# Side-chain changes in a minibinder against a Sutterella sigma factor

The target was a sigma-70 family RNA polymerase sigma factor from Sutterella, or possibly one domain of it.

Target sequence: MTAKPLIRIVDDDEALTASSAMLLEAMGWDVAVWHSGGAFLDEADLMRPGCLVLDVRMPGLTGLDVQAELERRGSNLPILFLSAHGSIQMAVHVMRHGAVDFLEKPVEPMTLVQRVAQCVTASLSAKADDAAADEVRRRFDRLTPREREVIDGVLKNAPNKIIARTLGIELSTVKMHRANAFAKLGVHSPGELLKMAYEAGIVSSAASAAESSDAQAF

Starting binder sequence: MSEAERLAASLSAEQLERAFRRLVRATARALESGKSPTGRTPEELRDRIFRFLRFLLDRIRSR

Predicted starting complex, target first:
């Protein structure tokens, strides 16, 4: 069951957080509030899809400190910054570190709702992409050790003859393992295999240049 | 009691007034939109916002 989106608000202004929470709850979202960056980082569920509405300036940990710590933790939670004293330099900084938007206070209420909705949509899409990648990884797990070795060679753009030599098996055996592996993965060509592996994060598309030069020796 | 109402329970009178004014500003825009991002009808949205406005007014008067 997919968790209902959660809107997180981190801001030390208690009147603003109460009114913002009322507005966002009226729109139909679950809302949680923290009045310091430290409390948020210690307590919050970062895995539930949704959004973080984050004040830049707070006593103790700033919004920029919170952004940096979430980045260190590998969180993909979309961040919407609010600031009373924004600058172009600050807006550029947070956007370069992955913030969805930067809005200057006082924020028009329905602009806040619209931006939060955009963050929620992005968060839900990222969770769906992670689930698709997990399915691909499960398919790879069904490969036998030999099938995986052959597939690794195919992903490195090695001809079947070279795979056979490297593994010390017959060319016909490589072709059999390749066909069985392709059937288990649901792919029909090396191109489809590479695309699947790339989209699932199993293979990096940028790593191939050096290996192509070495392949010339065959 | 909603999480937003719990948050408002701890506010000073000045803070309650600020929260009230902010929410009043949202009311006309919310009624114009016709729908929330979660699919709430215009009537449901109006009723929810007005419930929060009444909650804040009651808290202001009790302070």
């Amino acid at each position: 069951m997919t968790a209902k989106p959660l809107i997180r608000i981190v801001d030390d202004d208690e009147a603003l957080t109460a009114s913002s929470a009322m507005l966002l709850e009226a729109m139909g979202w679950d809302v949680a509030v923290w009045h310091s960056g430290g409390a948020f980082l210690d307590e919050a569920d970062l895995m539930r899809p949704g959004c973080l509405v984050l004040d830049v300036r707070m006593p103790g940990l700033t919004g920029l400190d919170v952004q940096a710590e979430l980045e260190r933790r590998g969180s993909n939670l979309p961040i919407l910054f609010l600031s009373a004293h924004g600058s172009i330099q600050m807006a550029v900084h947070v956007m370069r570190h992955g913030a969805v938007d930067f809005l200057e206070k006082p924020v028009e209420p329905m602009t806040l709702v619209q931006r939060v909705a955009q963050c929620v949509t992005a968060s839900l899409s990222a969770k769906a992409d992670d689930a698709a990648a997990d399915e691909v990884r499960r398919r790879f797990d069904r490969l036998t050790p030999r099938e995986r070795e052959v597939i690794d060679g195919v992903l490195k753009n090695a001809p079947n003859k070279i795979i056979a030599r490297t593994l010390g098996i017959e060319l016909s055996t490589v072709k059999m393992h390749r066909a069985n592996a392709f059937a288990k993965l649901g792919v029909h060509s090396p191109g489809e295999l590479l695309k699947m592996a790339y989209e699932a994060g199993i293979v990096s598309s940028a790593a191939s240049a050096a290996e192509s030069s070495d392949a010339q020796a065959f | 009691m909603s999480e937003a109402e719990r948050l408002a329970a701890s506010l000073s009178a000045e803070q309650l007034e600020r929260a009230f004014r902010r929410l009043v500003r949202a009311t006309a825009r919310a009624l114009e939109s016709g729908k929330s991002p979660t699919g709430r009808t215009p009537e449901e949205l109006r009723d929810r916002i007005f419930r929060f406005l009444r909650f804040l007014l009651d808290r202001i008067r009790s302070r």

All structures and effects on binding described here came from computational predictions of the complex, and none was measured.

## 1. F55→K

The starting design served as the first template. Its F55, on helix 3, lay against the target's M22. Putting lysine there was predicted to impair binding severely, and the template was kept.

The variant could not be placed reliably on the target. Methionine offers a nonpolar surface that suits an aromatic ring, so a flexible, charged side chain was probably a poor substitute.

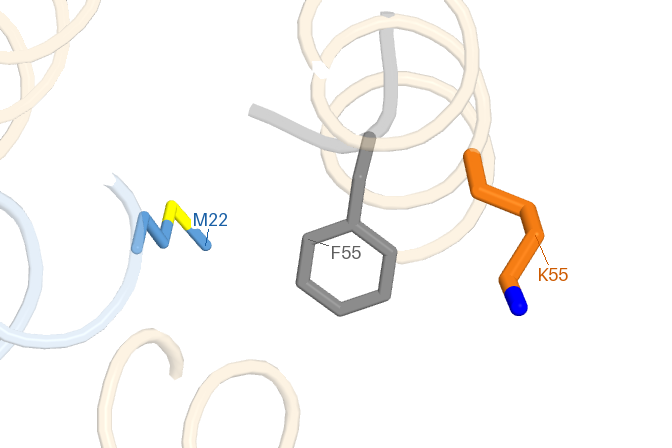
F55→K beside target M22, with the variant overlaid on the template's pose, the old side chain in gray, the new one in orange and the target residue in blue. In every panel, a dashed line is a polar contact in that particular model; the discussion ignores those that don't recur across predictions.

## 2. L23→M

On helix 2, the binder's L23 nestled against the target's M22 and L23. The methionine variant underperformed badly in silico, so leucine stayed.

No trustworthy binding arrangement emerged. Both side chains are hydrophobic, which suggests that shape mattered: branched leucine may have fitted this spot in a way that the longer, more flexible methionine could not.

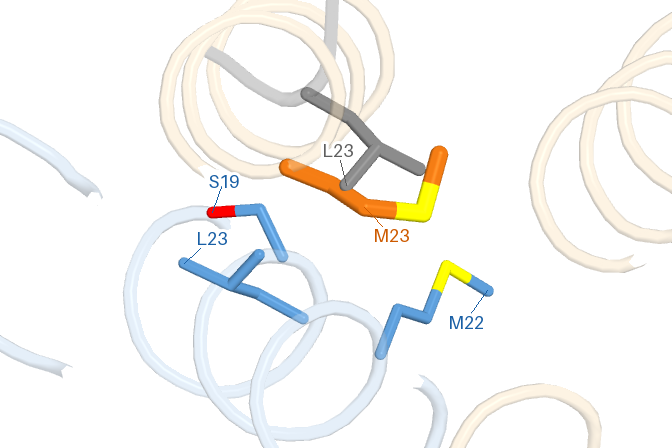
L23→M superimposed on the template's pose, near target S19, M22 and L23.

## 3. S2→Y

S2, in the loop at the binder's N-terminus, formed a hydrogen bond with the target's E25. Predicted affinity was far lower with tyrosine, and the change was dropped.

Y2 rested against E25 without the hydrogen bond. Tyrosine also has a hydroxyl, but holds it much farther from the backbone, probably too far out to take over serine's role.

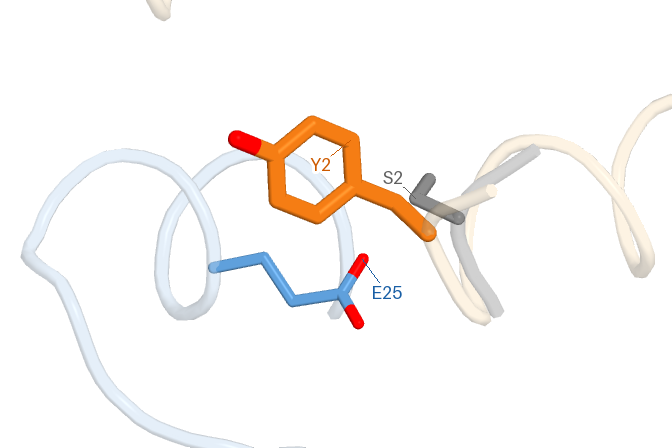
S2→Y next to target E25.

## 4. S2→N

Here asparagine replaced the serine that bonded to the target's E25. The result was a large predicted loss, leaving the template unchanged.

N2 only grazed E25, and the backbone hydrogen bond between binder A4 and that glutamate disappeared too. Serine may have helped seat E25 at the start of helix 1, where exposed backbone NH groups can welcome a carboxylate.

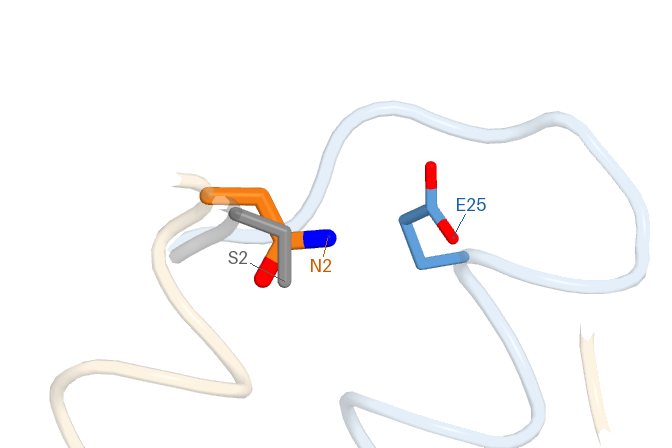
S2→N, with target E25 alongside.

## 5. R40→D

R40, in the loop between binder helices 2 and 3, hydrogen-bonded to the backbone of target A26 and touched target M27. With aspartate, predicted affinity was about the same, and the template kept arginine.

D40 merely brushed target G28. Binder L11, R18 and R22 lost their packing against target E14, A15 and L16, respectively. Meanwhile, binder E3 gained contact with target V31 and A32 and a hydrogen bond to the backbone of V33. These gains may have offset the losses, so an even outcome need not mean an unchanged interface.

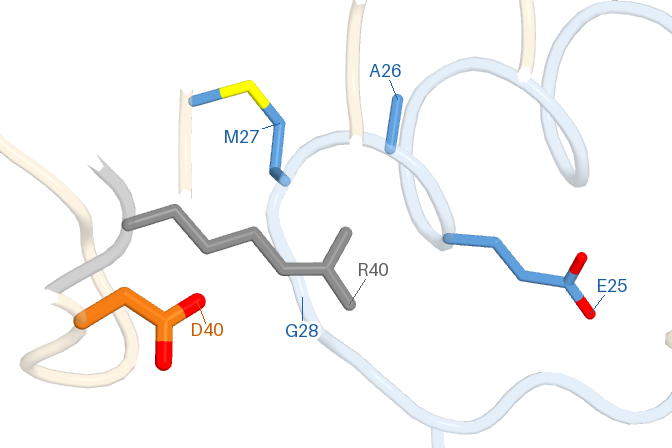
R40→D near target E25, A26, M27 and G28.

## 6. E5→F

The binder's E5, on helix 1, made only glancing contact with the target's M22. Changing it to phenylalanine was predicted to impair binding greatly, and glutamate was retained.

The variant had no dependable placement on the target, and the faint original contact does not explain the loss. Perhaps the ring crowded its neighbors, or glutamate had helped stabilize the start of the helix.

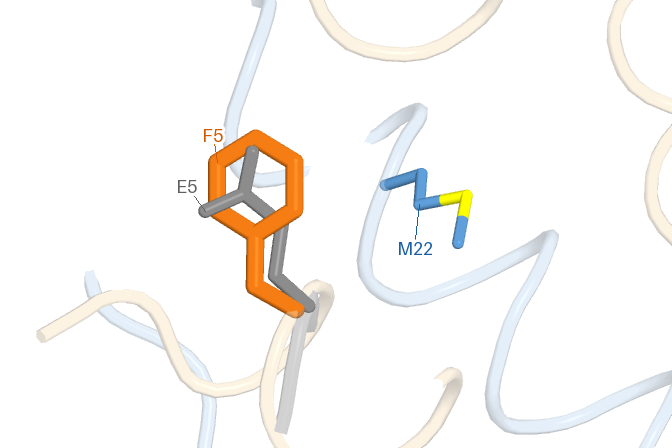
E5→F beside target M22.

## 7. S2→D

This variant put aspartate in place of binder S2, the hydrogen-bond partner of target E25. It underperformed the template by a wide margin in silico and was set aside.

Its position on the target was uncertain. Aspartate often caps helices well, but here it would bring a negative charge close to a glutamate and remove a hydrogen-bond donor, a plausible double penalty.

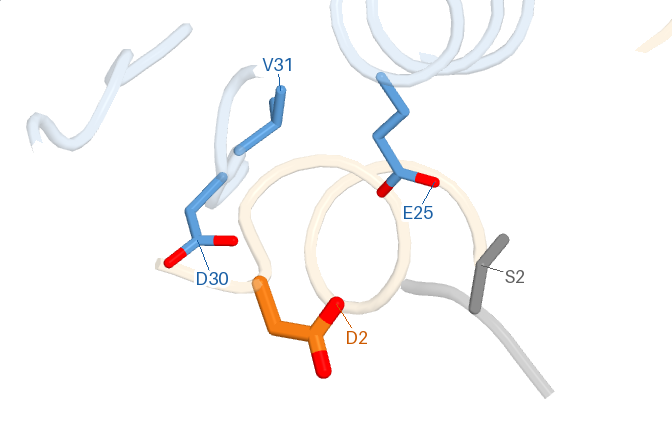
S2→D overlaid on the template's pose, near target E25, D30 and V31.

## 8. R29→K

R29, on binder helix 2, lay against the target's E108 and M110 and formed a salt bridge with E108. Lysine brought a large predicted loss and was not adopted.

K29 still touched M110 but no longer engaged E108, despite keeping the positive charge. Along the same helix, binder R22 lost its packing against target S19, as did binder A26 against target L23. Binder E3 gained contact with target A32 and a hydrogen bond to the V33 backbone. Poorer seating of helix 2 may have contributed, so the loss cannot simply be assigned to the salt bridge.

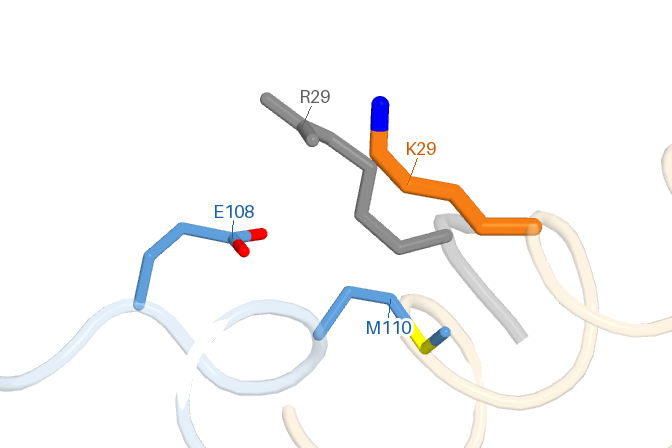
R29→K with target E108 and M110.

## 9. R29→A

The same arginine, with its salt bridge to target E108 and its contact with M110, was cut back to alanine. This variant outperformed the template in silico and took its place.

A29 touched M110, and the packing elsewhere along helix 2 survived. The salt bridge was therefore dispensable in the model. Alanine favors helices and has no long chain to immobilize or accommodate, which may explain why it fared so differently from lysine.

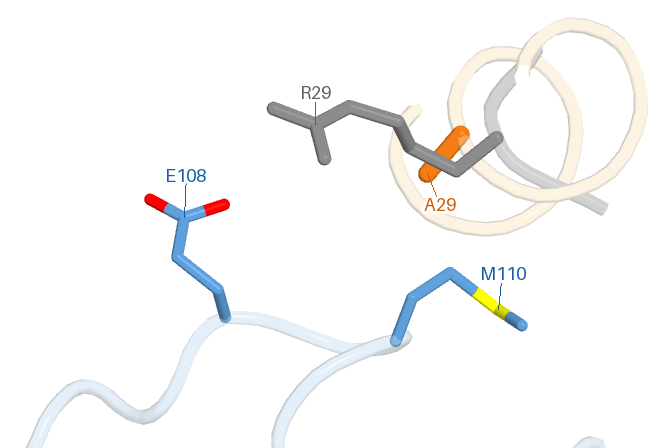
R29→A with target E108 and M110.

## 10. S2→Y

In the template carrying A29, binder S2 still hydrogen-bonded to target E25. Tyrosine in this background gave a much lower predicted affinity, so serine remained.

This time no reliable complex was obtained. The change at position 29 had apparently done nothing to relax the preference for a small hydrogen-bond donor at the N-terminus.

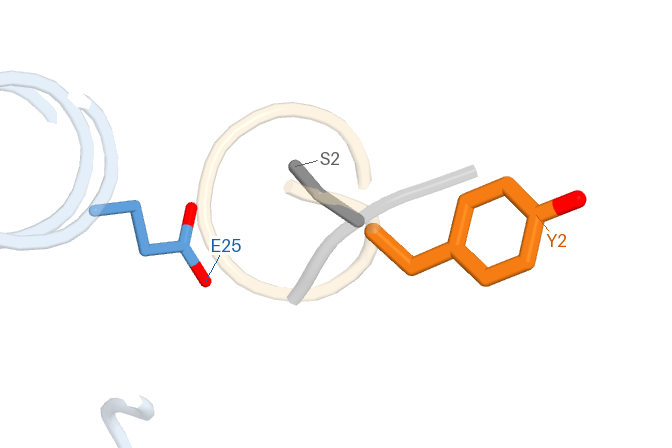
S2→Y beside target E25.

## 11. E3→N

E3, on binder helix 1, skimmed the target's E25, V31, A32 and V33. Asparagine left predicted binding essentially unchanged and was not carried forward.

N3 formed a hydrogen bond to the backbone of V31, in a target strand. Such a bond may be worth little at the rim of an interface, because both partners give up bonds to water to make it.

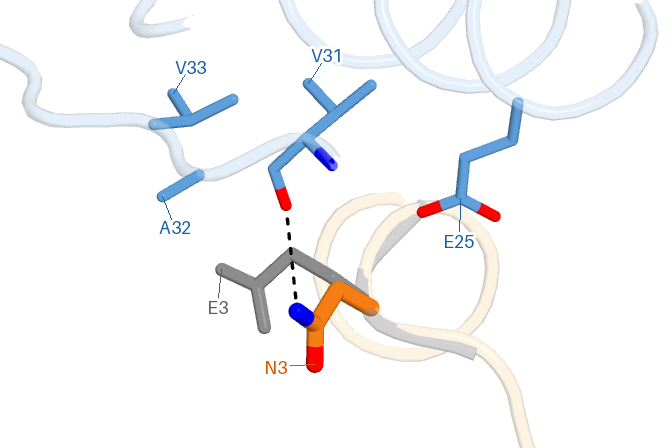
E3→N near target E25, V31, A32 and V33.

## 12. R22→N

In the current template, R22 on helix 2 leaned on the target's L16 and S19 and hydrogen-bonded to S19 and S20. Asparagine was predicted to improve binding, and N22 joined A29 in the template.

N22 kept only a hydrogen bond to S19. Elsewhere, binder R40 gained a hydrogen bond to the backbone of target A26, while binder L7 and L11 lost contact with target A18 and A15, respectively. The contacts alone do not explain the gain. A short, neutral amide may have satisfied S19 at less cost than confining a long, charged arginine.

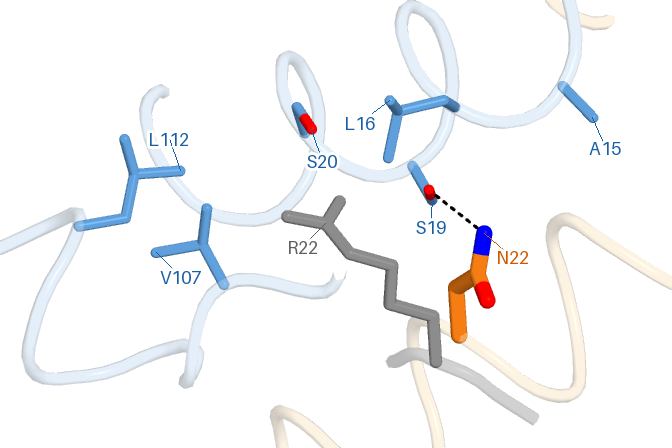
R22→N among target A15, L16, S19, S20, V107 and L112.

## 13. R48→L

R48, on binder helix 3, rested on the target's A26. Predicted affinity fell sharply with leucine, and the change was discarded.

L48 still touched A26, and binder L7 regained contact with target A18. However, binder L23 parted from target L23, and binder F52 from target E25. The damage may thus have been indirect, with branched leucine shifting how the binder's helices met the target.

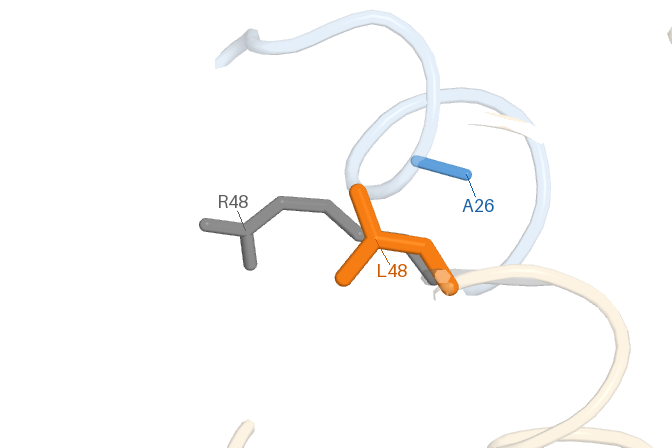
R48→L against target A26.

## 14. A19→L

The binder's A19, on helix 2, sat against the target's A15. The leucine variant heavily underperformed in silico, so the template kept alanine.

No convincing bound position was found. Facing alanines allow helices to approach closely, and leucine probably needed more room than this spot offered.

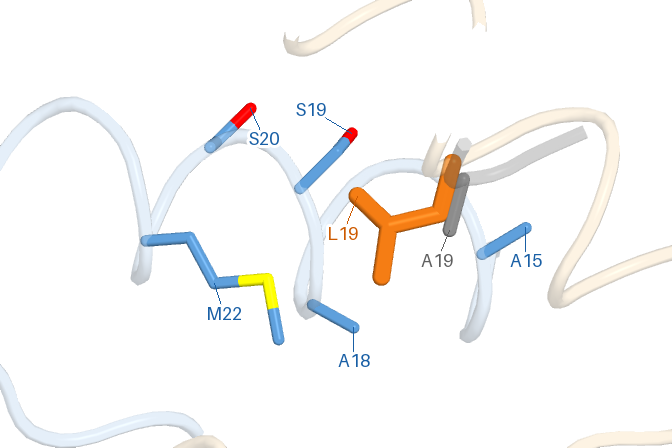
A19→L superimposed on the template's pose, near target A15, A18, S19, S20 and M22.

## 15. A26→V

Farther along helix 2, binder A26 contacted the target's L23 and P109. Valine produced a predicted loss and was left out of the template.

V26 touched the same residues, so the contacts give no clear explanation. Valine branches close to the backbone and is less comfortable in a helix than alanine, and its extra bulk may also have strained a snug fit.

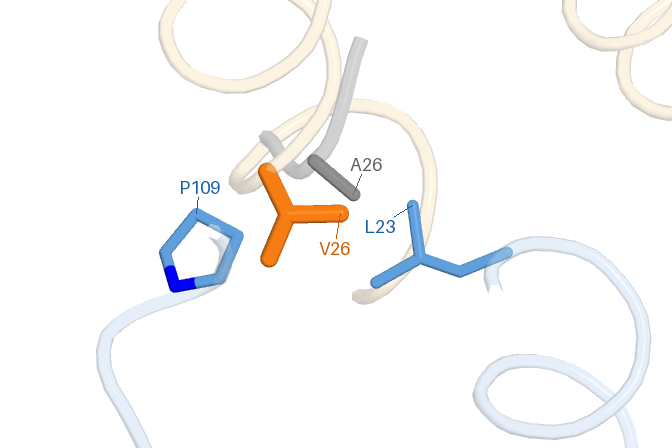
A26→V with target L23 and P109.

## 16. T38→V

T38, in the loop after binder helix 2, hydrogen-bonded to the backbone of target M27 and lay against M27, G28 and W29. The valine variant performed on a par with the template in silico, and threonine stayed.

V38 remained against G28 and W29 but lost its interactions with M27. Valine resembles threonine in shape while lacking the hydroxyl, which suggests that filling this space mattered more than the hydrogen bond.

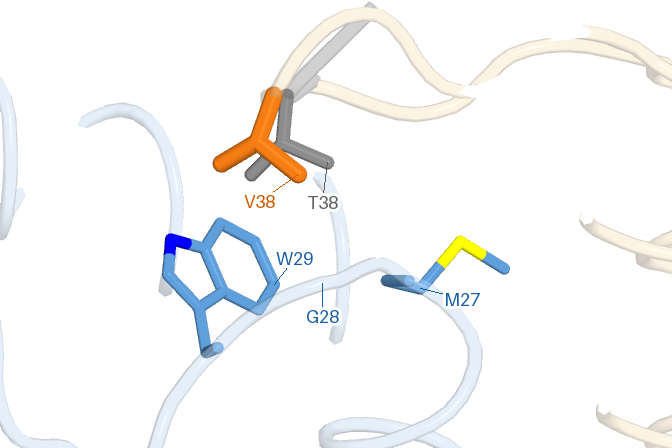
T38→V near target M27, G28 and W29.

## 17. S2→Y

With both N22 and A29 in the template, tyrosine again replaced the serine bonded to target E25. The change was predicted to impair binding strongly and was not kept.

Y2 lay against E25 without a hydrogen bond, and binder Q15 lost contact with target A15. Similar outcomes in different backgrounds point to a local preference for serine's size and bonding geometry.

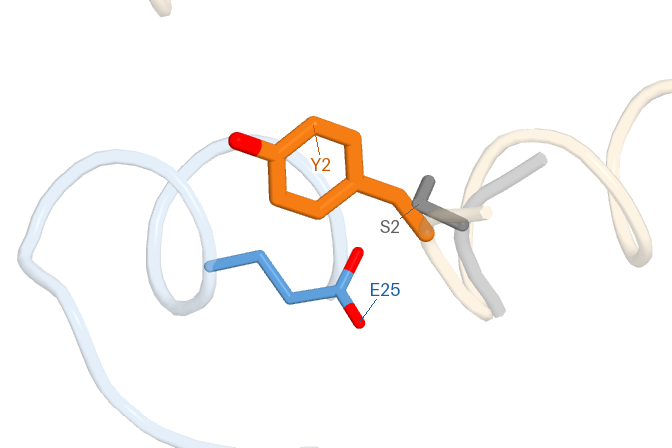
S2→Y alongside target E25.

## The best design and what the predictions favor

The best design was variant 12, carrying R22→N + R29→A, which far outperformed the starting design in silico and had a confidently predicted interface.

Final binder sequence: MSEAERLAASLSAEQLERAFRNLVRATAAALESGKSPTGRTPEELRDRIFRFLRFLLDRIRSR

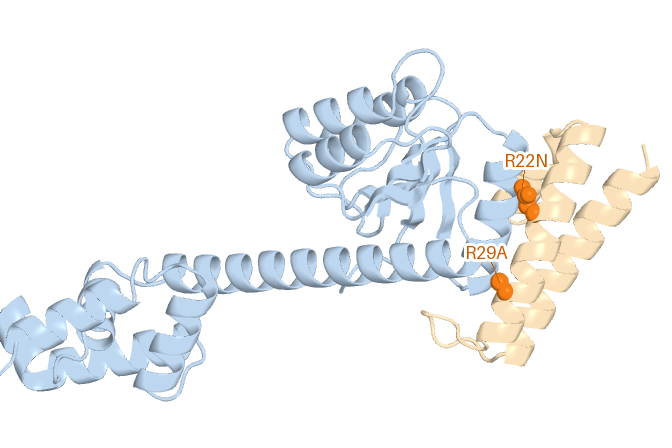
The whole final complex, with the target in pale blue, the binder in pale orange and the side chains changed by R22→N + R29→A as orange spheres.

The predictions favor a binder that covers the target's helical stretch around M22, L23, A26 and M27 with well-fitted nonpolar side chains. Binder A4, L23, L45, F52, F55 and L56 supplied that cover, with leucine preferred over methionine at position 23 and phenylalanine over lysine at 55. Around this center, binder R18 formed a salt bridge with target D13, and binder P37 touched target M27, W29, V113 and A117, although neither position was varied.

On binder helix 2, the predictions favor compact residues: alanine at 19, 26 and 29, and asparagine at 22 to bond with target S19. Elsewhere they favor serine at 2 as a partner for target E25, and the retention of binder E5 and R48. Binder positions 3, 38 and 40 tolerated the replacements tried.

The changes to avoid, by these predictions, are extra bulk at binder positions 19 and 26, lysine at 29 or 55, a larger or acidic residue at 2, and the hydrophobic replacements tried at 5 and 48.